# Side-chain substitutions in a nanobody against bacterial phosphoribosyl-ATP diphosphatase

The starting design was a nanobody (VHH) that lay across a largely helical surface of bacterial phosphoribosyl-ATP diphosphatase, using all three CDRs and part of its framework.

Target sequence: MSQIFKELEQMIAERQKQNEPRFYTCRLLTEGTLVERKVNEEAYELIEAAFKGQRGDILYEATDLIFHFLVLLRKYGISLEEIEKELRKRRKDHENR

Starting nanobody sequence: QVQLQESGGGLVQAGGSLRLSCAASGYIRNIDTIGWYRQAPGKEREFVAAIDTDGNTYYADSVKGRFTISRDNAKNTVYLQMNSLKPEDTAVYYCAAELKIFDEIAYWGQGTQVTVSS

Folding the sequences together gives this model.
Amino acid sequence: MSQIFKELEQMIAERQKQNEPRFYTCRLLTEGTLVERKVNEEAYELIEAAFKGQRGDILYEATDLIFHFLVLLRKYGISLEEIEKELRKRRKDHENR
Amino acid sequence: QVQLQESGGGLVQAGGSLRLSCAASGYIRNIDTIGWYRQAPGKEREFVAAIDTDGNTYYADSVKGRFTISRDNAKNTVYLQMNSLKPEDTAVYYCAAELKIFDEIAYWGQGTQVTVSS
């Protein structure tokens, strides 16, 4: 796991504790279905960038999607470490079949 | 990049009013909020007010009811209307733009002095 992703996850956790609505991350974590809608929106923008074939735009929109995805995981109490464990588990289950 | 240009500071008597402007130019796609911070001599810079892309407004408790933040999307300009000014509002006021990702202030204006005399 890249250190920058761990740092981002930690920042999101700190914002959750602060719960100050002027911060975007706090609004994503607490406002109704906001982060879910943003993940959907950013996924659509990434797909549009892919259709246009502009590498810089694809990178930009993929980065936005990853950020909102991490906030969504935090809202539901899921860590990147748990995602890693799930991926390893699925790989091992395939090998044992 | 983003440039922020402040204007509207000055000297005013207690109880008076000033309106600050912050014109934003450049690549503003990544910006969630534009707002105002202030710093009095020997003090830490403190949050005053902000407005987000949906038009929601946020205020420090010390200015609620006296200051109003607003936005003119056609001009990419944010205004801070400061009414009922007090000597304790004396500070350099900075426009600031905060990124959506990392919730970090990425751009600051140069600052404009507001001085409230008693």

Residues are numbered sequentially along each chain, without an antibody scheme. In CDR3, I101 rested on target D64 and F67, F102 on target I4 and L8, and D103 paired with target R15. In CDR1, R29 engaged target Y60 and E61. Binder D32 and D52 formed salt bridges with target R27, while binder Y37, F47 and Y58 gathered around target loop residue R22.

All structures and outcomes were computed, and none was measured experimentally. Each trial modified the best design so far, called the template.

## 1. I101G

With I101G, the modelled interface deteriorated, and the template was kept. The CDR3 isoleucine had lain against target D64 and F67, whereas the variant could not be placed reliably. Glycine probably both removed useful nonpolar surface and loosened the loop.

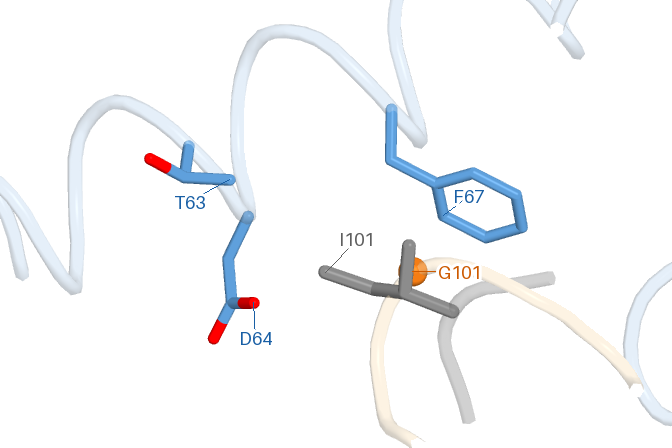
I101G beside target T63, D64 and F67, with the old side chain in gray, the new in orange and target residues in blue. Each close-up shows one of several predicted models, with close polar atoms joined by dashes; the text follows the consensus of the predictions, so the two can differ.

## 2. T33S

T33S left predicted binding essentially unchanged and was not adopted. The CDR1 threonine had only grazed target R22 and R27, and serine made no persistent contact. Binder D103 also lost its packing against target Y24, at no apparent cost.

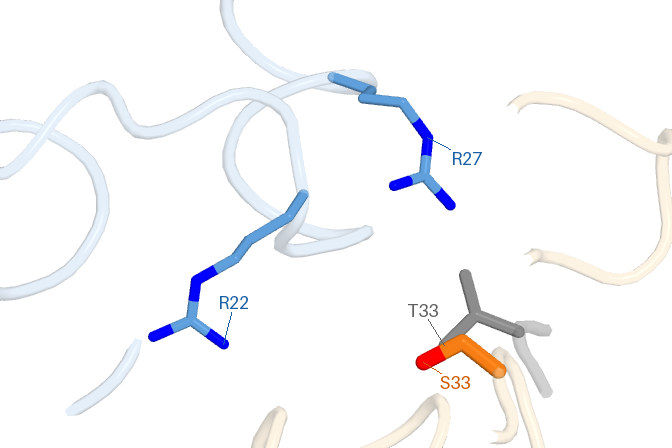
T33S beside target R22 and R27.

## 3. D32Q

The predicted effect of D32Q was neutral, so the template stood. Glutamine preserved this CDR1 position's packing on target Y24 but, being uncharged, lost the salt bridge to target R27. Among other shifts, binder K100 gained a hydrogen bond to target Y60 and a salt bridge to target D64, which may have compensated.

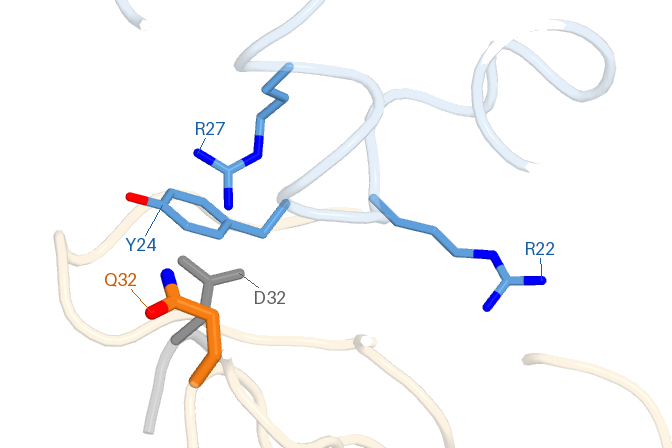
D32Q with target R22, Y24 and R27.

## 4. E104R

E104R was predicted to boost binding and entered the template. The CDR3 glutamate had no stable partner, and arginine merely brushed target R15, while binder N30 loosened its hold on target Y60 and binder D103 left target F23. These contacts do not explain the gain.

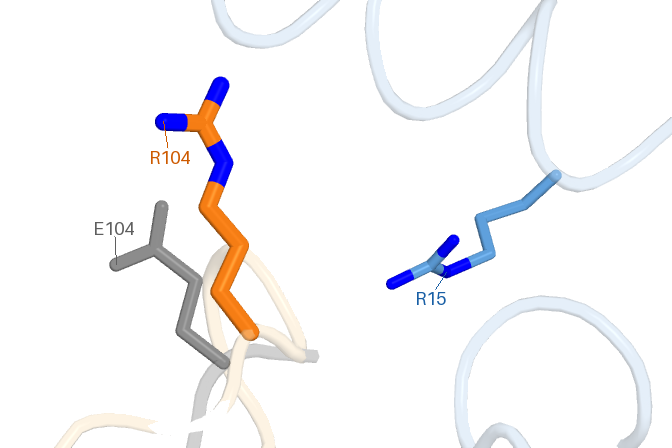
E104R beside target R15.

## 5. N30D

N30D made no appreciable difference to predicted binding and was set aside. Aspartate turned a glancing CDR1 contact with target Y60 into a hydrogen bond, and binder R29 gained one to the same tyrosine. Losses may have offset this: binder E98 left target F23, and binder D103 lost its hydrogen bond to the backbone of target T25.

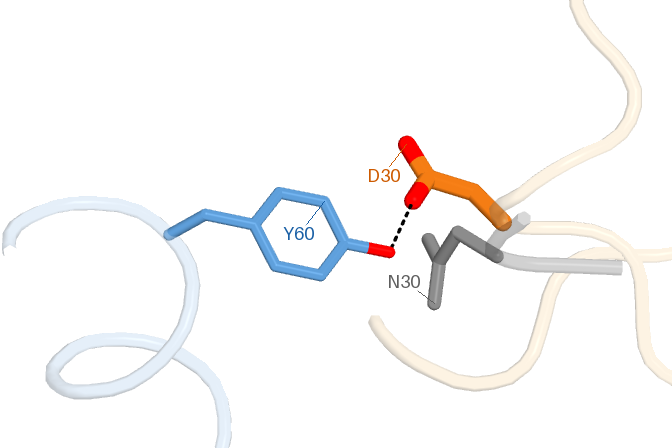
N30D beside target Y60.

## 6. R29H+I101K+D103Y

The R29H+I101K+D103Y variant was predicted to bind more weakly and was discarded. It had no dependable placement. The substitutions removed the charges that had paired binder R29 with target E61 and binder D103 with target R15, and put a charge where isoleucine had met target F67. Any of these could have contributed.

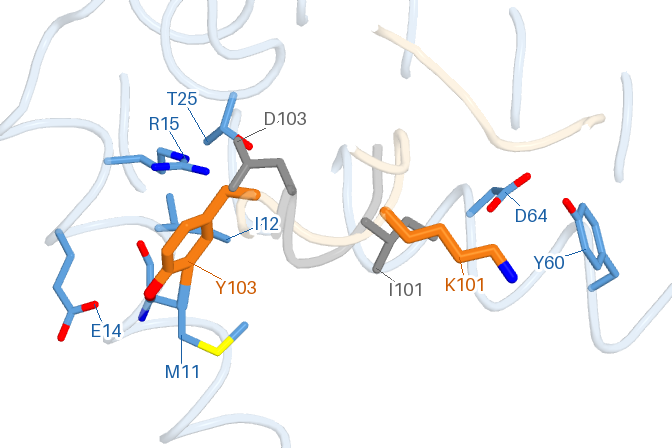
D103Y and I101K with target residues including M11, R15, T25 and D64.

## 7. D54G+E98I+F102G

D54G+E98I+F102G produced a predicted loss, leaving the template unchanged. Binder D54 had made no lasting contact, but E98 had engaged target R15 and F23, and F102 had covered target I4 and L8. The variant's position was uncertain. Removing the aromatic ring from that hydrophobic patch was a plausible cause, though not an isolated one.

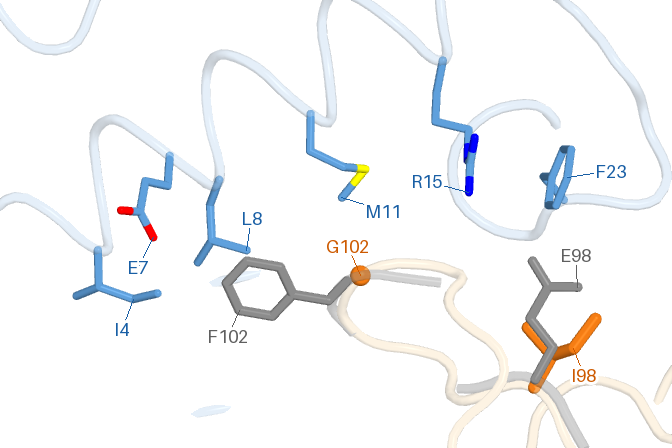
F102G and E98I with target residues including I4, L8, R15 and F23.

## 8. E98T

With E98T, predicted binding stayed level, and the substitution was not retained. The shorter, neutral threonine gave up this CDR3 position's salt bridge to target R15 and its packing on target F23. Those contacts therefore appeared to bring little net benefit.

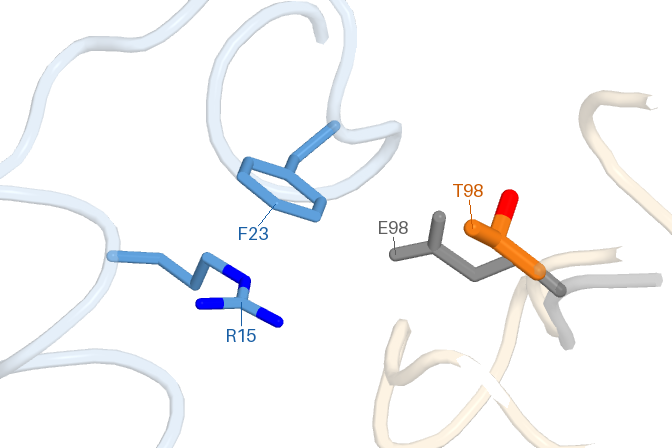
E98T beside target R15 and F23.

## 9. Y58E+K100D+I101K

Y58E+K100D+I101K was predicted to diminish binding sharply and was rejected. In the template, Y58 had rested on target P21 and R22, K100 on target Y24, and I101 on target T63, D64 and F67. No reliable arrangement emerged for the variant. Two new charges and a charge reversal probably disrupted this packing, although their separate effects were unresolved.

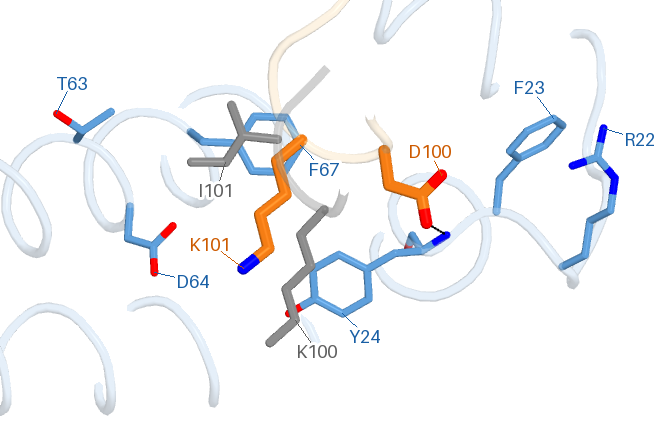
I101K and K100D with target residues including Y24, T63, D64 and F67.

## 10. I28F+N30D+N56R

With I28F+N30D+N56R, the modelled interface improved, and this variant became the template. In CDR2, R56 reached target E31 to form a salt bridge where asparagine had had no partner, despite approaching the like charge of target R27. Binder D30 hydrogen-bonded to and lay against target Y60, while position 28 still made no consistent contact. Because N30D alone had been neutral, the new salt bridge was an attractive explanation, but N56R was never tested by itself.

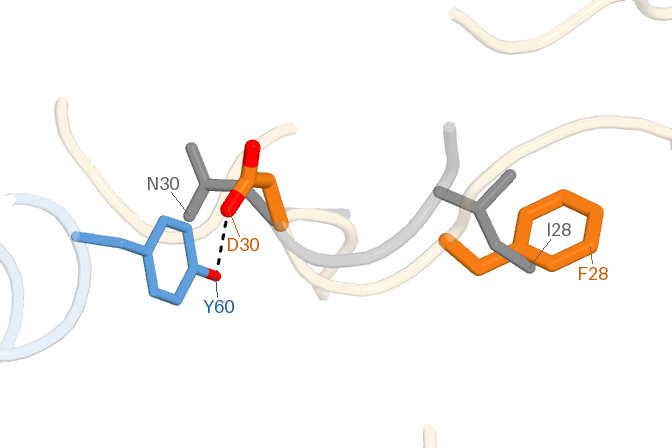
N30D and I28F with target Y60.

## 11. E98I

E98I on its own gave a predicted gain and was carried forward. Isoleucine lost the glutamate's packing on target F23 and found no stable partner. Elsewhere, binder D32 gained a hydrogen bond to the backbone of target Y24, and binder R104 paired with target E14 while nearing target R15. Binder D103 lost its hydrogen bonds to target R15 and T25. The benefit was probably indirect, perhaps a repositioning of CDR3. Removing the charge may not have been sufficient, since threonine had been neutral in an earlier template.

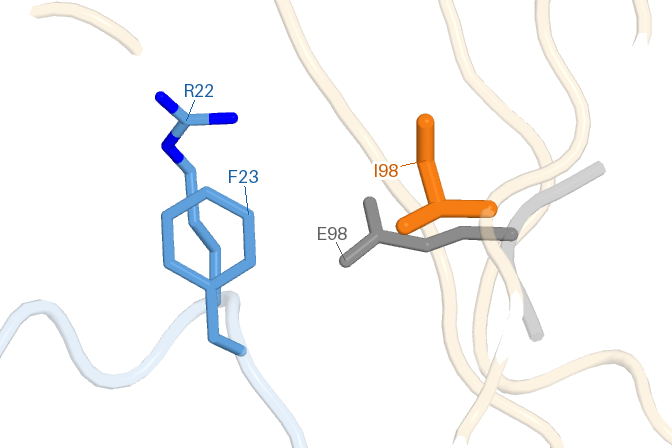
E98I beside target R22 and F23.

## 12. R29G+T53S+A106G

The predicted effect of R29G+T53S+A106G was negative, and the template was retained. Glycine at binder position 29 offered only a backbone hydrogen bond to target Y60, giving up arginine's packing on that ring and its salt bridge to target E61. Binder positions 53 and 106 had no regular contacts before or after. Binder D103 recovered its hydrogen bonds, but R104 parted from target E14. Losing R29 was the most direct explanation, although the other substitutions could have altered loop shape.

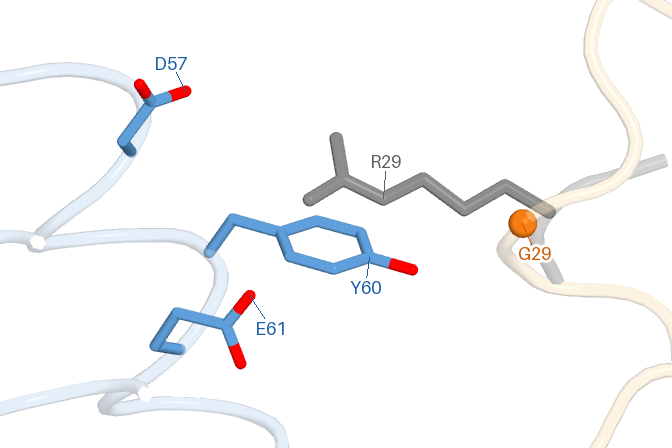
R29G with target D57, Y60 and E61.

## 13. R29K+D30S+D103Y

R29K+D30S+D103Y caused a large predicted loss and was dropped. Binder K29 still lay on target Y60 but did not pair with target E61, and both CDR1 hydrogen bonds to that tyrosine disappeared. Binder Y103 packed against target M11 and R15 and bonded to the methionine's backbone, but could not replace the aspartate's salt bridge. Binder F102 also left target I4 and L8, possibly displaced by its bulkier neighbour, and binder Y37 lost its bond to target R22.

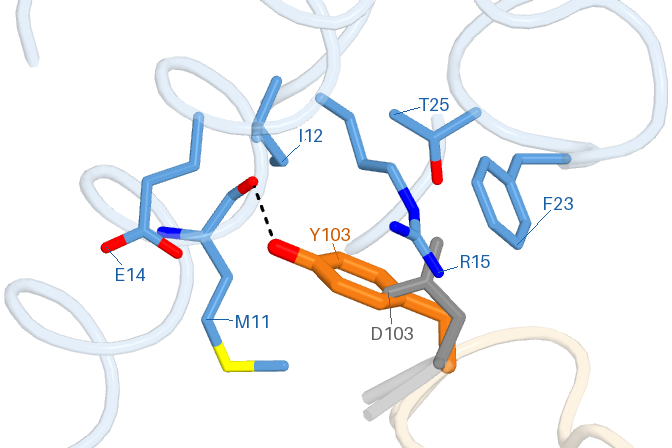
D103Y with target residues including M11, R15 and F23.

## 14. R29D+R56H+Y58D

The R29D+R56H+Y58D variant was predicted to bind far more weakly and was not kept. It could not be positioned with confidence. The two arginines had paired with target E61 and E31, and the tyrosine had spanned target P21, R22 and R27. Besides removing these side chains, the combination may have introduced repulsion between binder D29 and target E61.

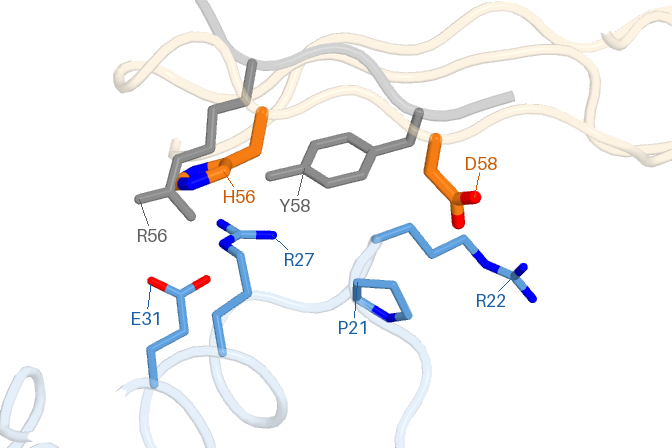
Y58D and R56H with target P21, R22, R27 and E31.

## 15. T33S

When T33S was repeated in the current template, the modelled interface deteriorated, so threonine stayed. Serine lost only a marginal contact with target R22, but binder R29 and D32 lost hydrogen bonds to target Y60 and Y24, and binder R104 separated from target E14. New bonds to target D57 and T25 apparently did not compensate. The contrast with trial 2 suggested that the threonine methyl group helped support the later loop arrangement.

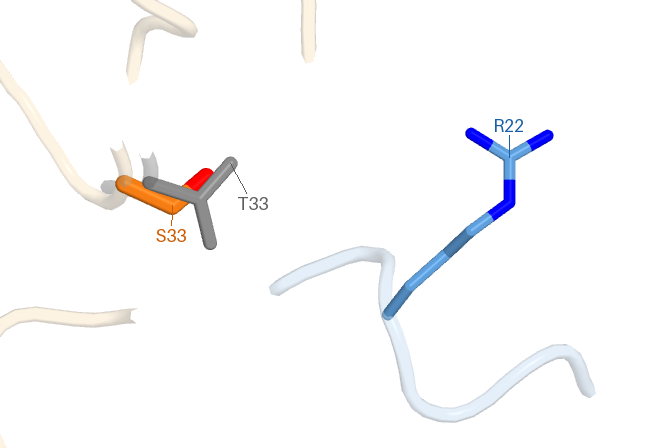
T33S beside target R22.

## 16. R29K+R56N+K100G

R29K+R56N+K100G had a strongly negative predicted effect and was not adopted. Binder K29 only skimmed target Y60 and E61, N56 lacked the salt bridge to target E31, and G100 scarcely reached target Y24. Binder F102 shifted from target I4 to F67, and binder D30 approached the like charge of target D64. As in trial 13, lysine did not reproduce arginine's contacts at position 29, though its share of the loss was unknown.

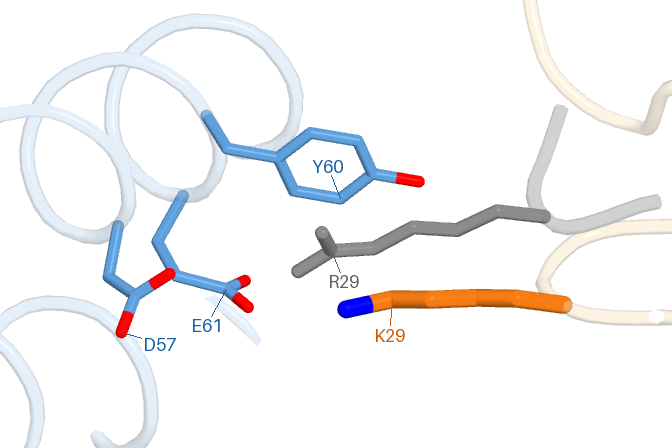
R29K with target D57, Y60 and E61.

## The final design and the target's preferences

The best design carried I28F+N30D+N56R+E98I+E104R. It was predicted to bind far more tightly than the starting nanobody, with moderate confidence in the modelled interface.

Final nanobody sequence: QVQLQESGGGLVQAGGSLRLSCAASGYFRDIDTIGWYRQAPGKEREFVAAIDTDGRTYYADSVKGRFTISRDNAKNTVYLQMNSLKPEDTAVYYCAAILKIFDRIAYWGQGTQVTVSS

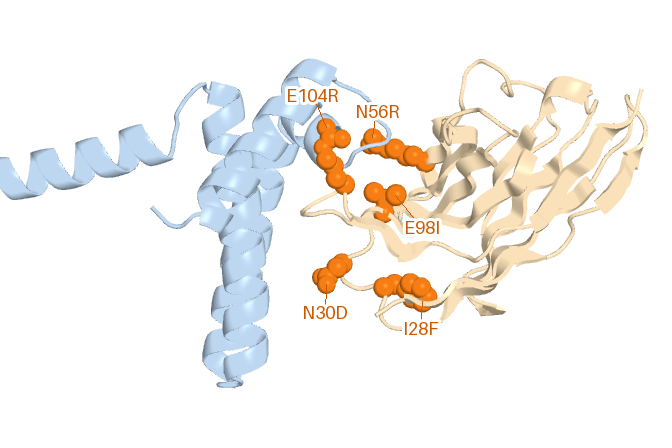
The final complex, with the target in pale blue, the binder in pale orange and side chains that differ from the start as orange spheres.

The predictions favored hydrophobic CDR3 side chains against the target's helices, with I101 on target F67 and F102 on target I4, L8 and M11. Around target P21 and R22 they favored aromatic residues, namely binder Y58 with framework Y37 and F47, while the long side chain of binder K100 covered target Y24.

Polar positions in the favored design matched their local partners. Binder R29 combined packing and hydrogen bonding at target Y60 with a salt bridge to target E61, and binder D30 bonded to the same tyrosine. Binder R56 and R104 reached target E31 and E14, binder D32 and D52 paired with target R27, and binder D103 with target R15. Not every salt bridge mattered: those of binder D32 and E98 were removed without predicted cost in earlier templates. Isoleucine at binder position 98 and threonine at 33 were ultimately preferred despite little direct contact.

The predictions disfavored glycine at binder position 101. They also disfavored combinations that put lysine there, stripped the side chain from K100 or F102, made Y58 acidic, replaced R29 or put tyrosine at position 103, although the individual costs of those substitutions were not separated.